Q: The target is hypoxanthine-guanine phosphoribosyltransferase from Periweissella, with this sequence: MDERIDRVVMTQAEIAAAVKVVADKIRHDYAGITPIMVPIMKGAIVFTADLLRELGDMPFEFDYVDVSSYAHGASTGDLKVEVNVRKDIINRDIILIDEIIDTGLTLDFLVKEFTKLGAKSVKSVVAVDKKAGRSVDIEADYVGAEVPNDYLVGYGMDLDGEMRFLSDIVALKH

The starting minibinder has this sequence: MTIEELKEEIKKYAKKAKGEDKELLKKILDAIDVFEEITEKNDKNRESNEKIIIRMFEKIIEELKNS

Computed backbone of the complex, before any changes:
Amino acid sequence: MDERIDRVVMTQAEIAAAVKVVADKIRHDYAGITPIMVPIMKGAIVFTADLLRELGDMPFEFDYVDVSSYAHGASTGDLKVEVNVRKDIINRDIILIDEIIDTGLTLDFLVKEFTKLGAKSVKSVVAVDKKAGRSVDIEADYVGAEVPNDYLVGYGMDLDGEMRFLSDIVALKH
Amino acid sequence: MTIEELKEEIKKYAKKAKGEDKELLKKILDAIDVFEEITEKNDKNRESNEKIIIRMFEKIIEELKNS
Repeated sequence: MDERIDRVVMTQAEIAAAVKVVADKIRHDYAGITPIMVPIMKGAIVFTADLLRELGDMPFEFDYVDVSSYAHGASTGDLKVEVNVRKDIINRDIILIDEIIDTGLTLDFLVKEFTKLGAKSVKSVVAVDKKAGRSVDIEADYVGAEVPNDYLVGYGMDLDGEMRFLSDIVALKH
Repeated sequence: MTIEELKEEIKKYAKKAKGEDKELLKKILDAIDVFEEITEKNDKNRESNEKIIIRMFEKIIEELKNS
């Protein structure tokens, strides 16, 4: 066990159960609708794979966004984060996928950008919600579980590129 | 690049990788298998979805090589 780890917050089994519950809600709400599933590239890939597998035969289209160039330094300030989508999103139902909502800044920005680009609806799904971390007034539409206000790693969340692929979500020592 | 070519590139890189990078690359391979399976189930949009998925994983691997 890495000496930086304080405790397990969610086991792999608990995560899987939460993903299944969220997937069932999405299948229900999107019955008869073909959404575009859009993971946010920084850490959502494991959660996205788990989520899409649990959606079963629900039809969807796929795209992704990379907000690392958006969050990069002020030197890219006039680069507007072009929501770099490859699919036509006009009058489409968008589901943004991220492993965690913390400050909410990324989701807030993307909901606004997809809306500006003409999406019919923009919803979001997160595996975990660090509710105490908000900087803006936004909530995810689908939440696997609420988690404490700790520094979390695993399941796509990293410490400077480390510990991202732990199967559990763990809290680090302060 | 095809999905098979992407997988082979990742496996080659994983042989040289150590520790967490090696585990990351294994998880990426597992994810690619899942995405392959789900795109086959979405036959109407399969070609378009596959192109975008390949580009996404190519970018992820590129970022790992540069980290």

A: All structures and outcomes here are computed predictions, untested by experiment.

Q: What does Glu20Leu, in the binder's second helix, do?

A: It ranks about the same, so the starting design remains the template, the best design so far. Glu20 touches the target's Glu162 and hydrogen-bonds to its Met163 backbone, while leucine finds no lasting partner. Those contacts appear dispensable, though shifts elsewhere may compensate.

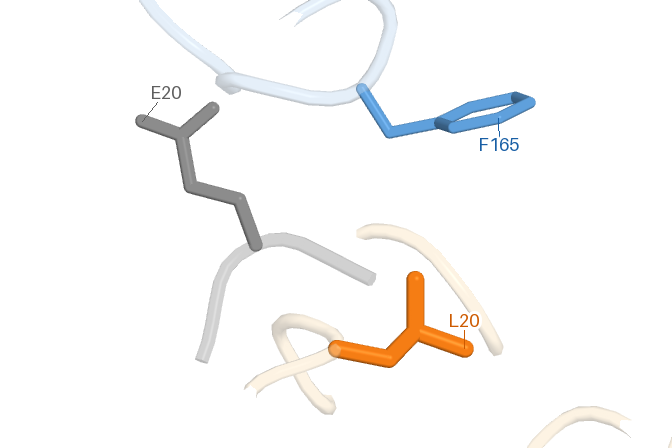
Glu20Leu near target Phe165, with the old binder overlaid on the new pose, the old side chain gray, the new one orange and the target blue. Here and below, any dashes link polar atoms that lie close in one sampled model; the description keeps to bonds found in a majority of the models.

Q: And Val34Asp/Asn49Gly, in the second and third helices?

A: That is a large predicted loss. Val34 rests against the target's Ala49 and Arg53, and binder Asn49 hydrogen-bonds to the target's Lys87 and Phe62 backbone. The variant cannot be placed reliably. Burying a charge or loosening a helix with glycine could each be responsible.

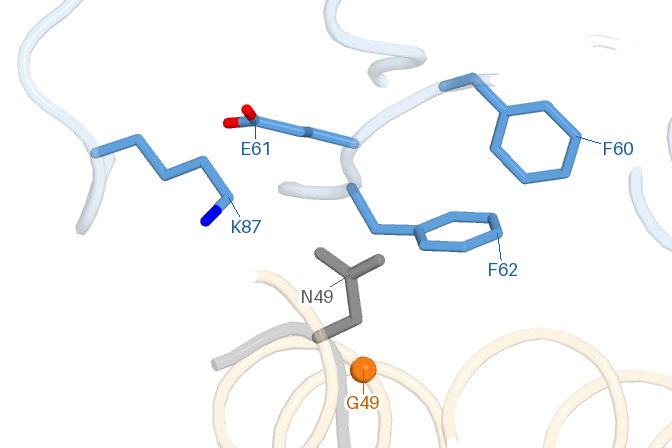
Asn49Gly with target Phe60, Glu61, Phe62 and Lys87.

Q: How does Ile60Met/Glu63Gln fare in the third helix?

A: The ranking is essentially unchanged, and the template stays. Position 60 trades target Ile45 for Met41, keeping a hydrophobic contact. Gln63 hydrogen-bonds to target Asp66, where glutamate brings like charges together, but this brings no evident net benefit.

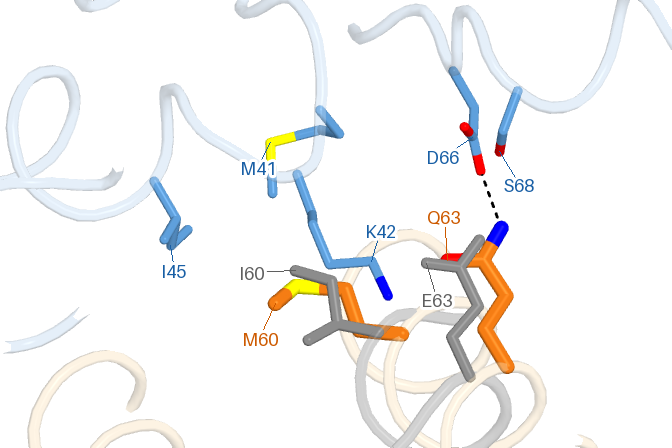
Ile60Met/Glu63Gln with target Met41, Ile45 and Asp66.

Q: What about Val34Lys/Glu37Asp, in the second helix?

A: It ranks worse, and its binding position is uncertain. Both original residues meet target Arg53, Val34 by packing and Glu37 through a salt bridge. Lysine may repel that arginine, and the shorter aspartate may struggle to reach it.

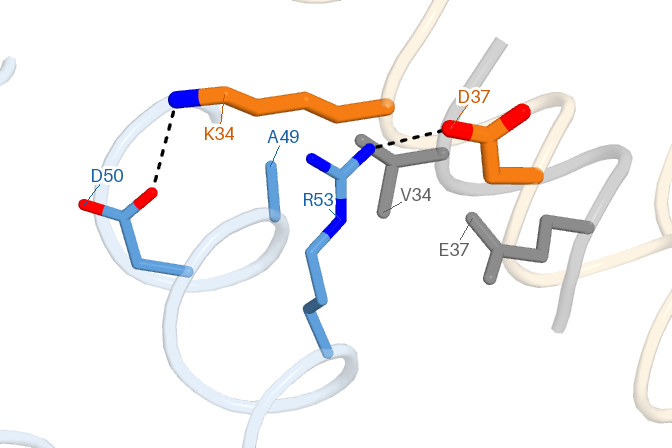
Val34Lys/Glu37Asp with target Ala49, Asp50 and Arg53.

Q: What comes of Phe35Val, in the same helix?

A: It is predicted to impair binding. Phe35 sits among the target's Ile45, Thr48, Ala49, Leu52 and Phe62, a largely hydrophobic pocket. With valine no dependable arrangement emerges, probably because it is too small to fill that space.

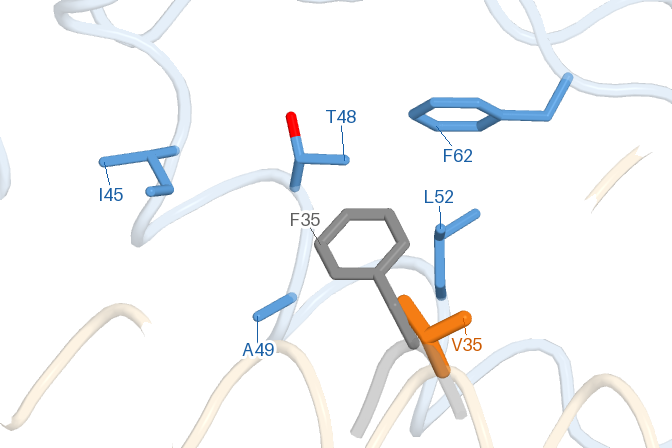
Phe35Val with target Ile45, Thr48, Ala49, Leu52 and Phe62.

Q: And Asn49Trp, in the third helix?

A: This ranks worse. Asparagine lies against target Glu61 and Phe62 and makes hydrogen bonds there, whereas the tryptophan variant has no clear docking position. The large, rigid ring may fit this spot poorly.

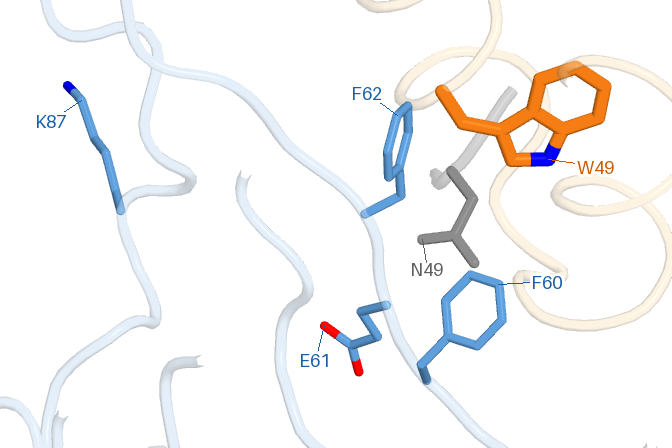
Asn49Trp with target Glu61, Phe62 and Lys87.

Q: How does the round with Ile53Asp/Ile60Gly go?

A: The design ranks far worse. In the template these third-helix isoleucines cover target Phe62 and Ile45, respectively, and without them the complex is poorly defined. Aspartate brings charge to a nonpolar surface, while glycine removes a side chain and favors helices less. Either could account for the loss.

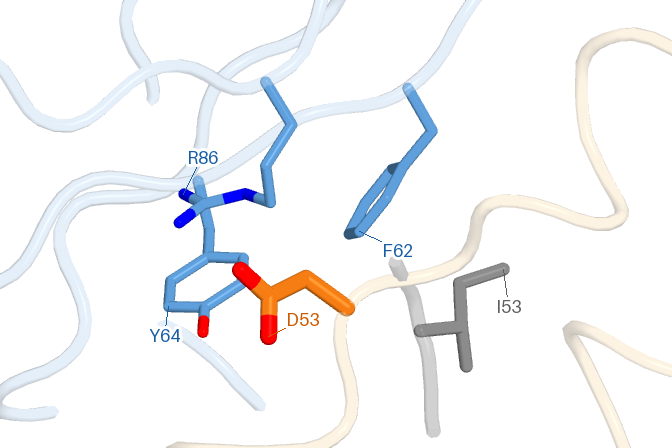
Ile53Asp, overlaid on the template's pose, with target Phe62, Tyr64 and Arg86.

Q: What happens with Met56Ile/Ile60Phe, also in the third helix?

A: A large predicted loss follows. Met56 reaches among the target's Met41, Ile45, Phe62 and Tyr64, with Ile60 alongside, but the variant has no trustworthy placement. Both replacements are hydrophobic, so shape is the likelier problem: a branched isoleucine or a bulky ring may not fit.

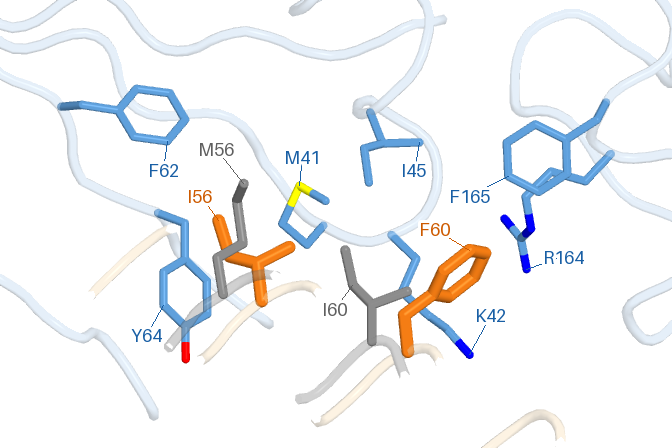
Met56Ile/Ile60Phe with target Met41, Ile45, Phe62 and Tyr64.

Q: What about Lys11Arg/Ala31Met, in the first and second helices?

A: It ranks better and becomes the template. Position 11 has no stable target contact before or after. Ala31 only grazes target Ala49, whereas Met31 reaches the target's Val46 and Phe165. Elsewhere, binder Arg55 and Lys59 gain contact with target Tyr64, and a few other contacts drop away. The added hydrophobic packing plausibly explains the gain, although neither substitution is tested alone.

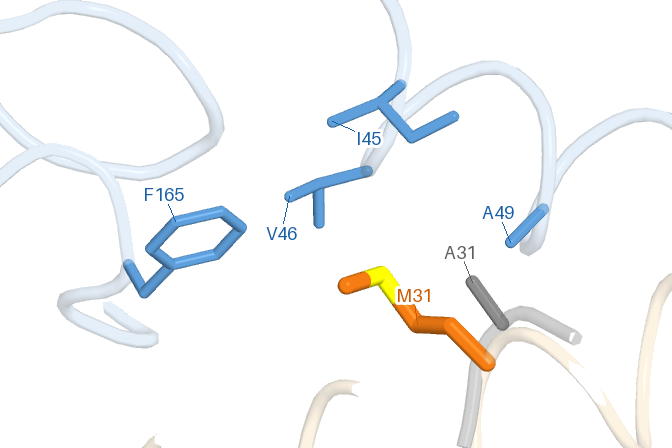
Ala31Met with target Val46, Ala49 and Phe165.

Q: How does Ile38Asp/Ile52His, in the second and third helices, compare?

A: It ranks far worse, with no convincing bound arrangement. Ile38 lies against the target's Leu52, Arg53 and Phe60, and binder Ile52 against its Phe62, Asp63, Tyr64 and Lys87. More polar side chains probably disrupt one or both of these patches.

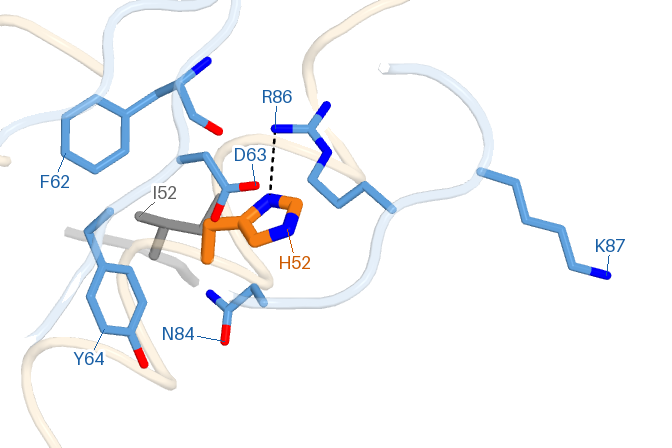
Ile52His with target Phe62, Asp63, Tyr64 and Lys87.

Q: And Ile52Val by itself?

A: That is a predicted loss. Valine keeps the contacts with target Phe62, Asp63 and Tyr64 but no longer reaches Lys87, which also loses its hydrogen bond from binder Asn49. Isoleucine's extra carbon seems to help hold this edge of the interface.

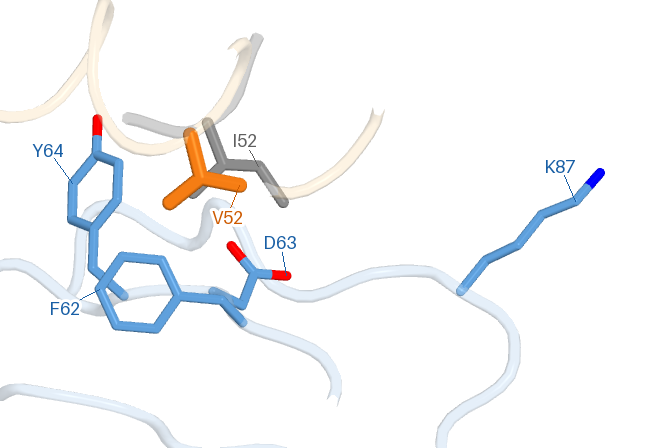
Ile52Val with target Phe62, Asp63, Tyr64 and Lys87.

Q: What does Lys41Leu/Lys59Arg do, in the second and third helices?

A: It ranks about level and is not carried forward. Lys41 scarcely meets target Asp57, while leucine settles against target Gly56. Arg59 preserves the salt bridge to target Asp66 but gives up lysine's packing on Tyr64. Gains and losses may simply cancel.

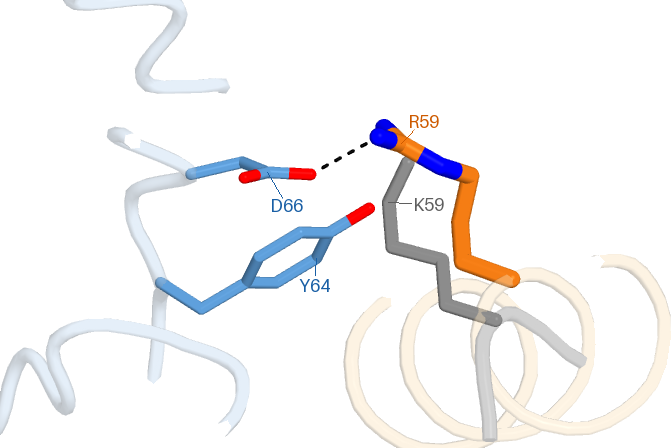
Lys59Arg with target Tyr64 and Asp66.

Q: What about Phe35Trp/Ile38Glu, in the second helix?

A: The pair is predicted to impair binding severely. Phe35 and Ile38 both lean on target Leu52 within one hydrophobic patch, and the variant's position becomes uncertain. A larger ring could crowd that patch, and glutamate would be costly to bury there.

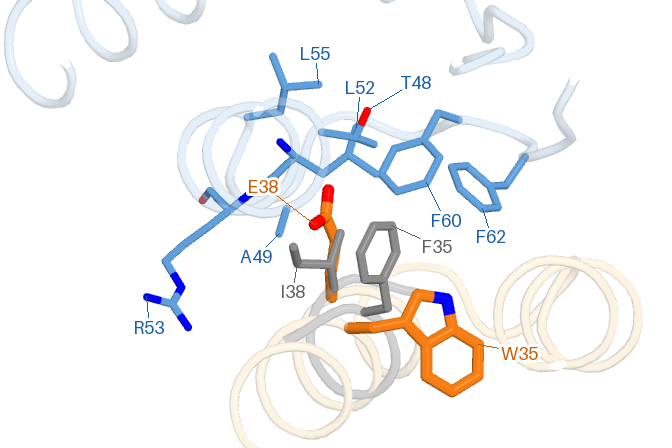
Phe35Trp/Ile38Glu, overlaid on the template's pose, with target Leu52, Arg53, Phe60 and Phe62.

Q: And Phe35Trp alone?

A: It ranks worse, though less so than the pair, suggesting that Ile38Glu adds harm. Tryptophan touches the same pocket residues as phenylalanine, but binder Met31 loses target Phe165, Met56 loses target Phe62, and Asn49 loses its bond to target Lys87. The larger ring may nudge its neighbors off the surface.

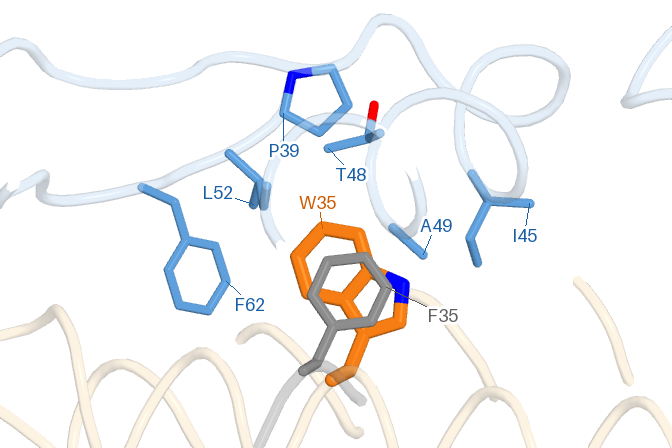
Phe35Trp with target Ile45, Thr48, Ala49, Leu52 and Phe62.

Q: How does Lys27Val/Asn49Tyr fare, in the second and third helices?

A: The predicted loss is large, and no reliable complex emerges. In the template, Lys27 hydrogen-bonds to the backbone of target Phe165, and Asn49 to target Lys87. Valine's side chain cannot make such a bond, and tyrosine may be too bulky at position 49, as tryptophan seems to be. Their effects cannot be separated.

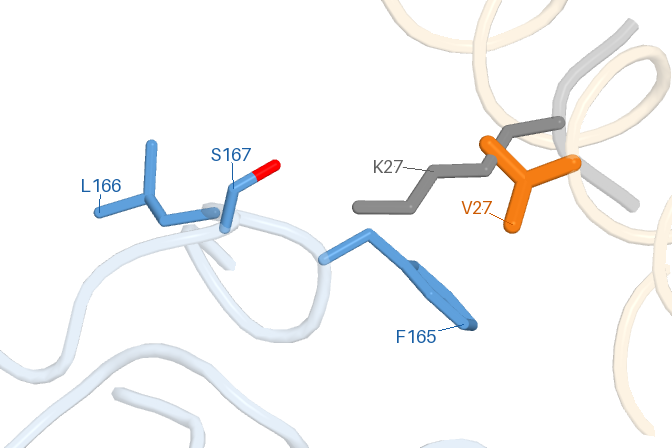
Lys27Val, overlaid on the template's pose, with target Phe165, Leu166 and Ser167.

Q: What comes of Leu24Glu, in the second helix?

A: It is predicted to improve binding and joins the template. Glutamate lies against target Phe165 as leucine does, and binder Thr39 gains a contact with target Phe62. The contacts do not clearly explain the improvement.

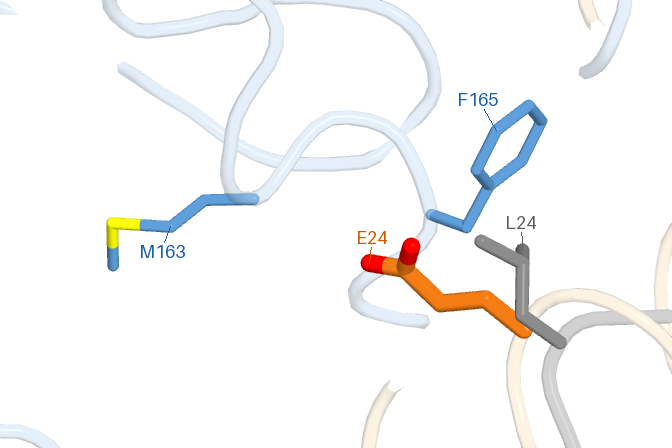
Leu24Glu with target Met163 and Phe165.

Q: And Glu24Asn/Asn49Met, in the second and third helices?

A: This is a predicted gain, giving a new template. Asn24 stays against target Phe165. Asn49 by now only brushes target Phe62 and Lys87, whereas Met49 packs against the Phe62 ring. Binder Lys27 also gains packing on Phe165, while Thr39 loses Phe62. A flexible hydrophobic chain may suit position 49 better than a rigid ring, but either substitution could supply the benefit.

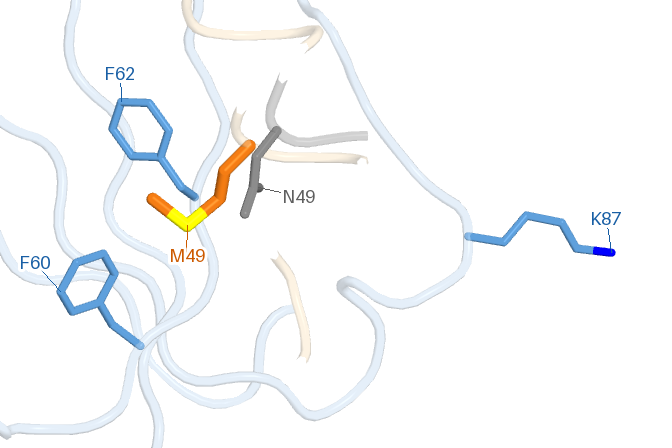
Asn49Met with target Phe60, Phe62 and Lys87.

Q: Which design is best overall?

A: The one carrying Lys11Arg/Leu24Asn/Ala31Met/Asn49Met, which ranks far better than the start and has a confidently predicted interface. Its sequence is: MTIEELKEEIRKYAKKAKGEDKENLKKILDMIDVFEEITEKNDKNRESMEKIIIRMFEKIIEELKNS

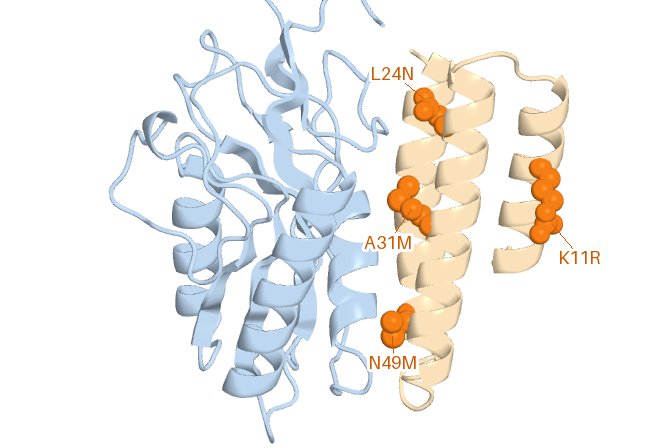
The final complex, with the target pale blue, the binder pale orange and side chains that differ from the start as orange spheres.

Q: What does this target want from a binder?

A: The predictions favor a closely fitted hydrophobic face across two helices. On the binder's second helix, Met31, Val34, Phe35 and Ile38 cover the target helix from Ile45 to Arg53, plus Phe60, Phe62 and Phe165. On the third, Met49, Ile52, Met56, Phe57 and Ile60 cover the target's Met41, Ile45, Phe62 and Tyr64. Single substitutions give the clearest guidance on size: phenylalanine is preferred at 35 over valine or tryptophan, and isoleucine at 52 over valine.

Around that face, the favored design is polar. Position 24 does well with glutamate or asparagine, Lys27 and the loop residue Asn42 hydrogen-bond to the target backbone, Lys59 pairs with target Asp66, and Glu63 with target Lys42 and Arg164.

The predictions argue against tryptophan at 49. With less certainty, because the substitutions come in pairs, they also disfavor charge at 34, 38 or 53, histidine at 52, glycine at 49 or 60, valine at 27 with tyrosine at 49, and isoleucine at 56 with phenylalanine at 60.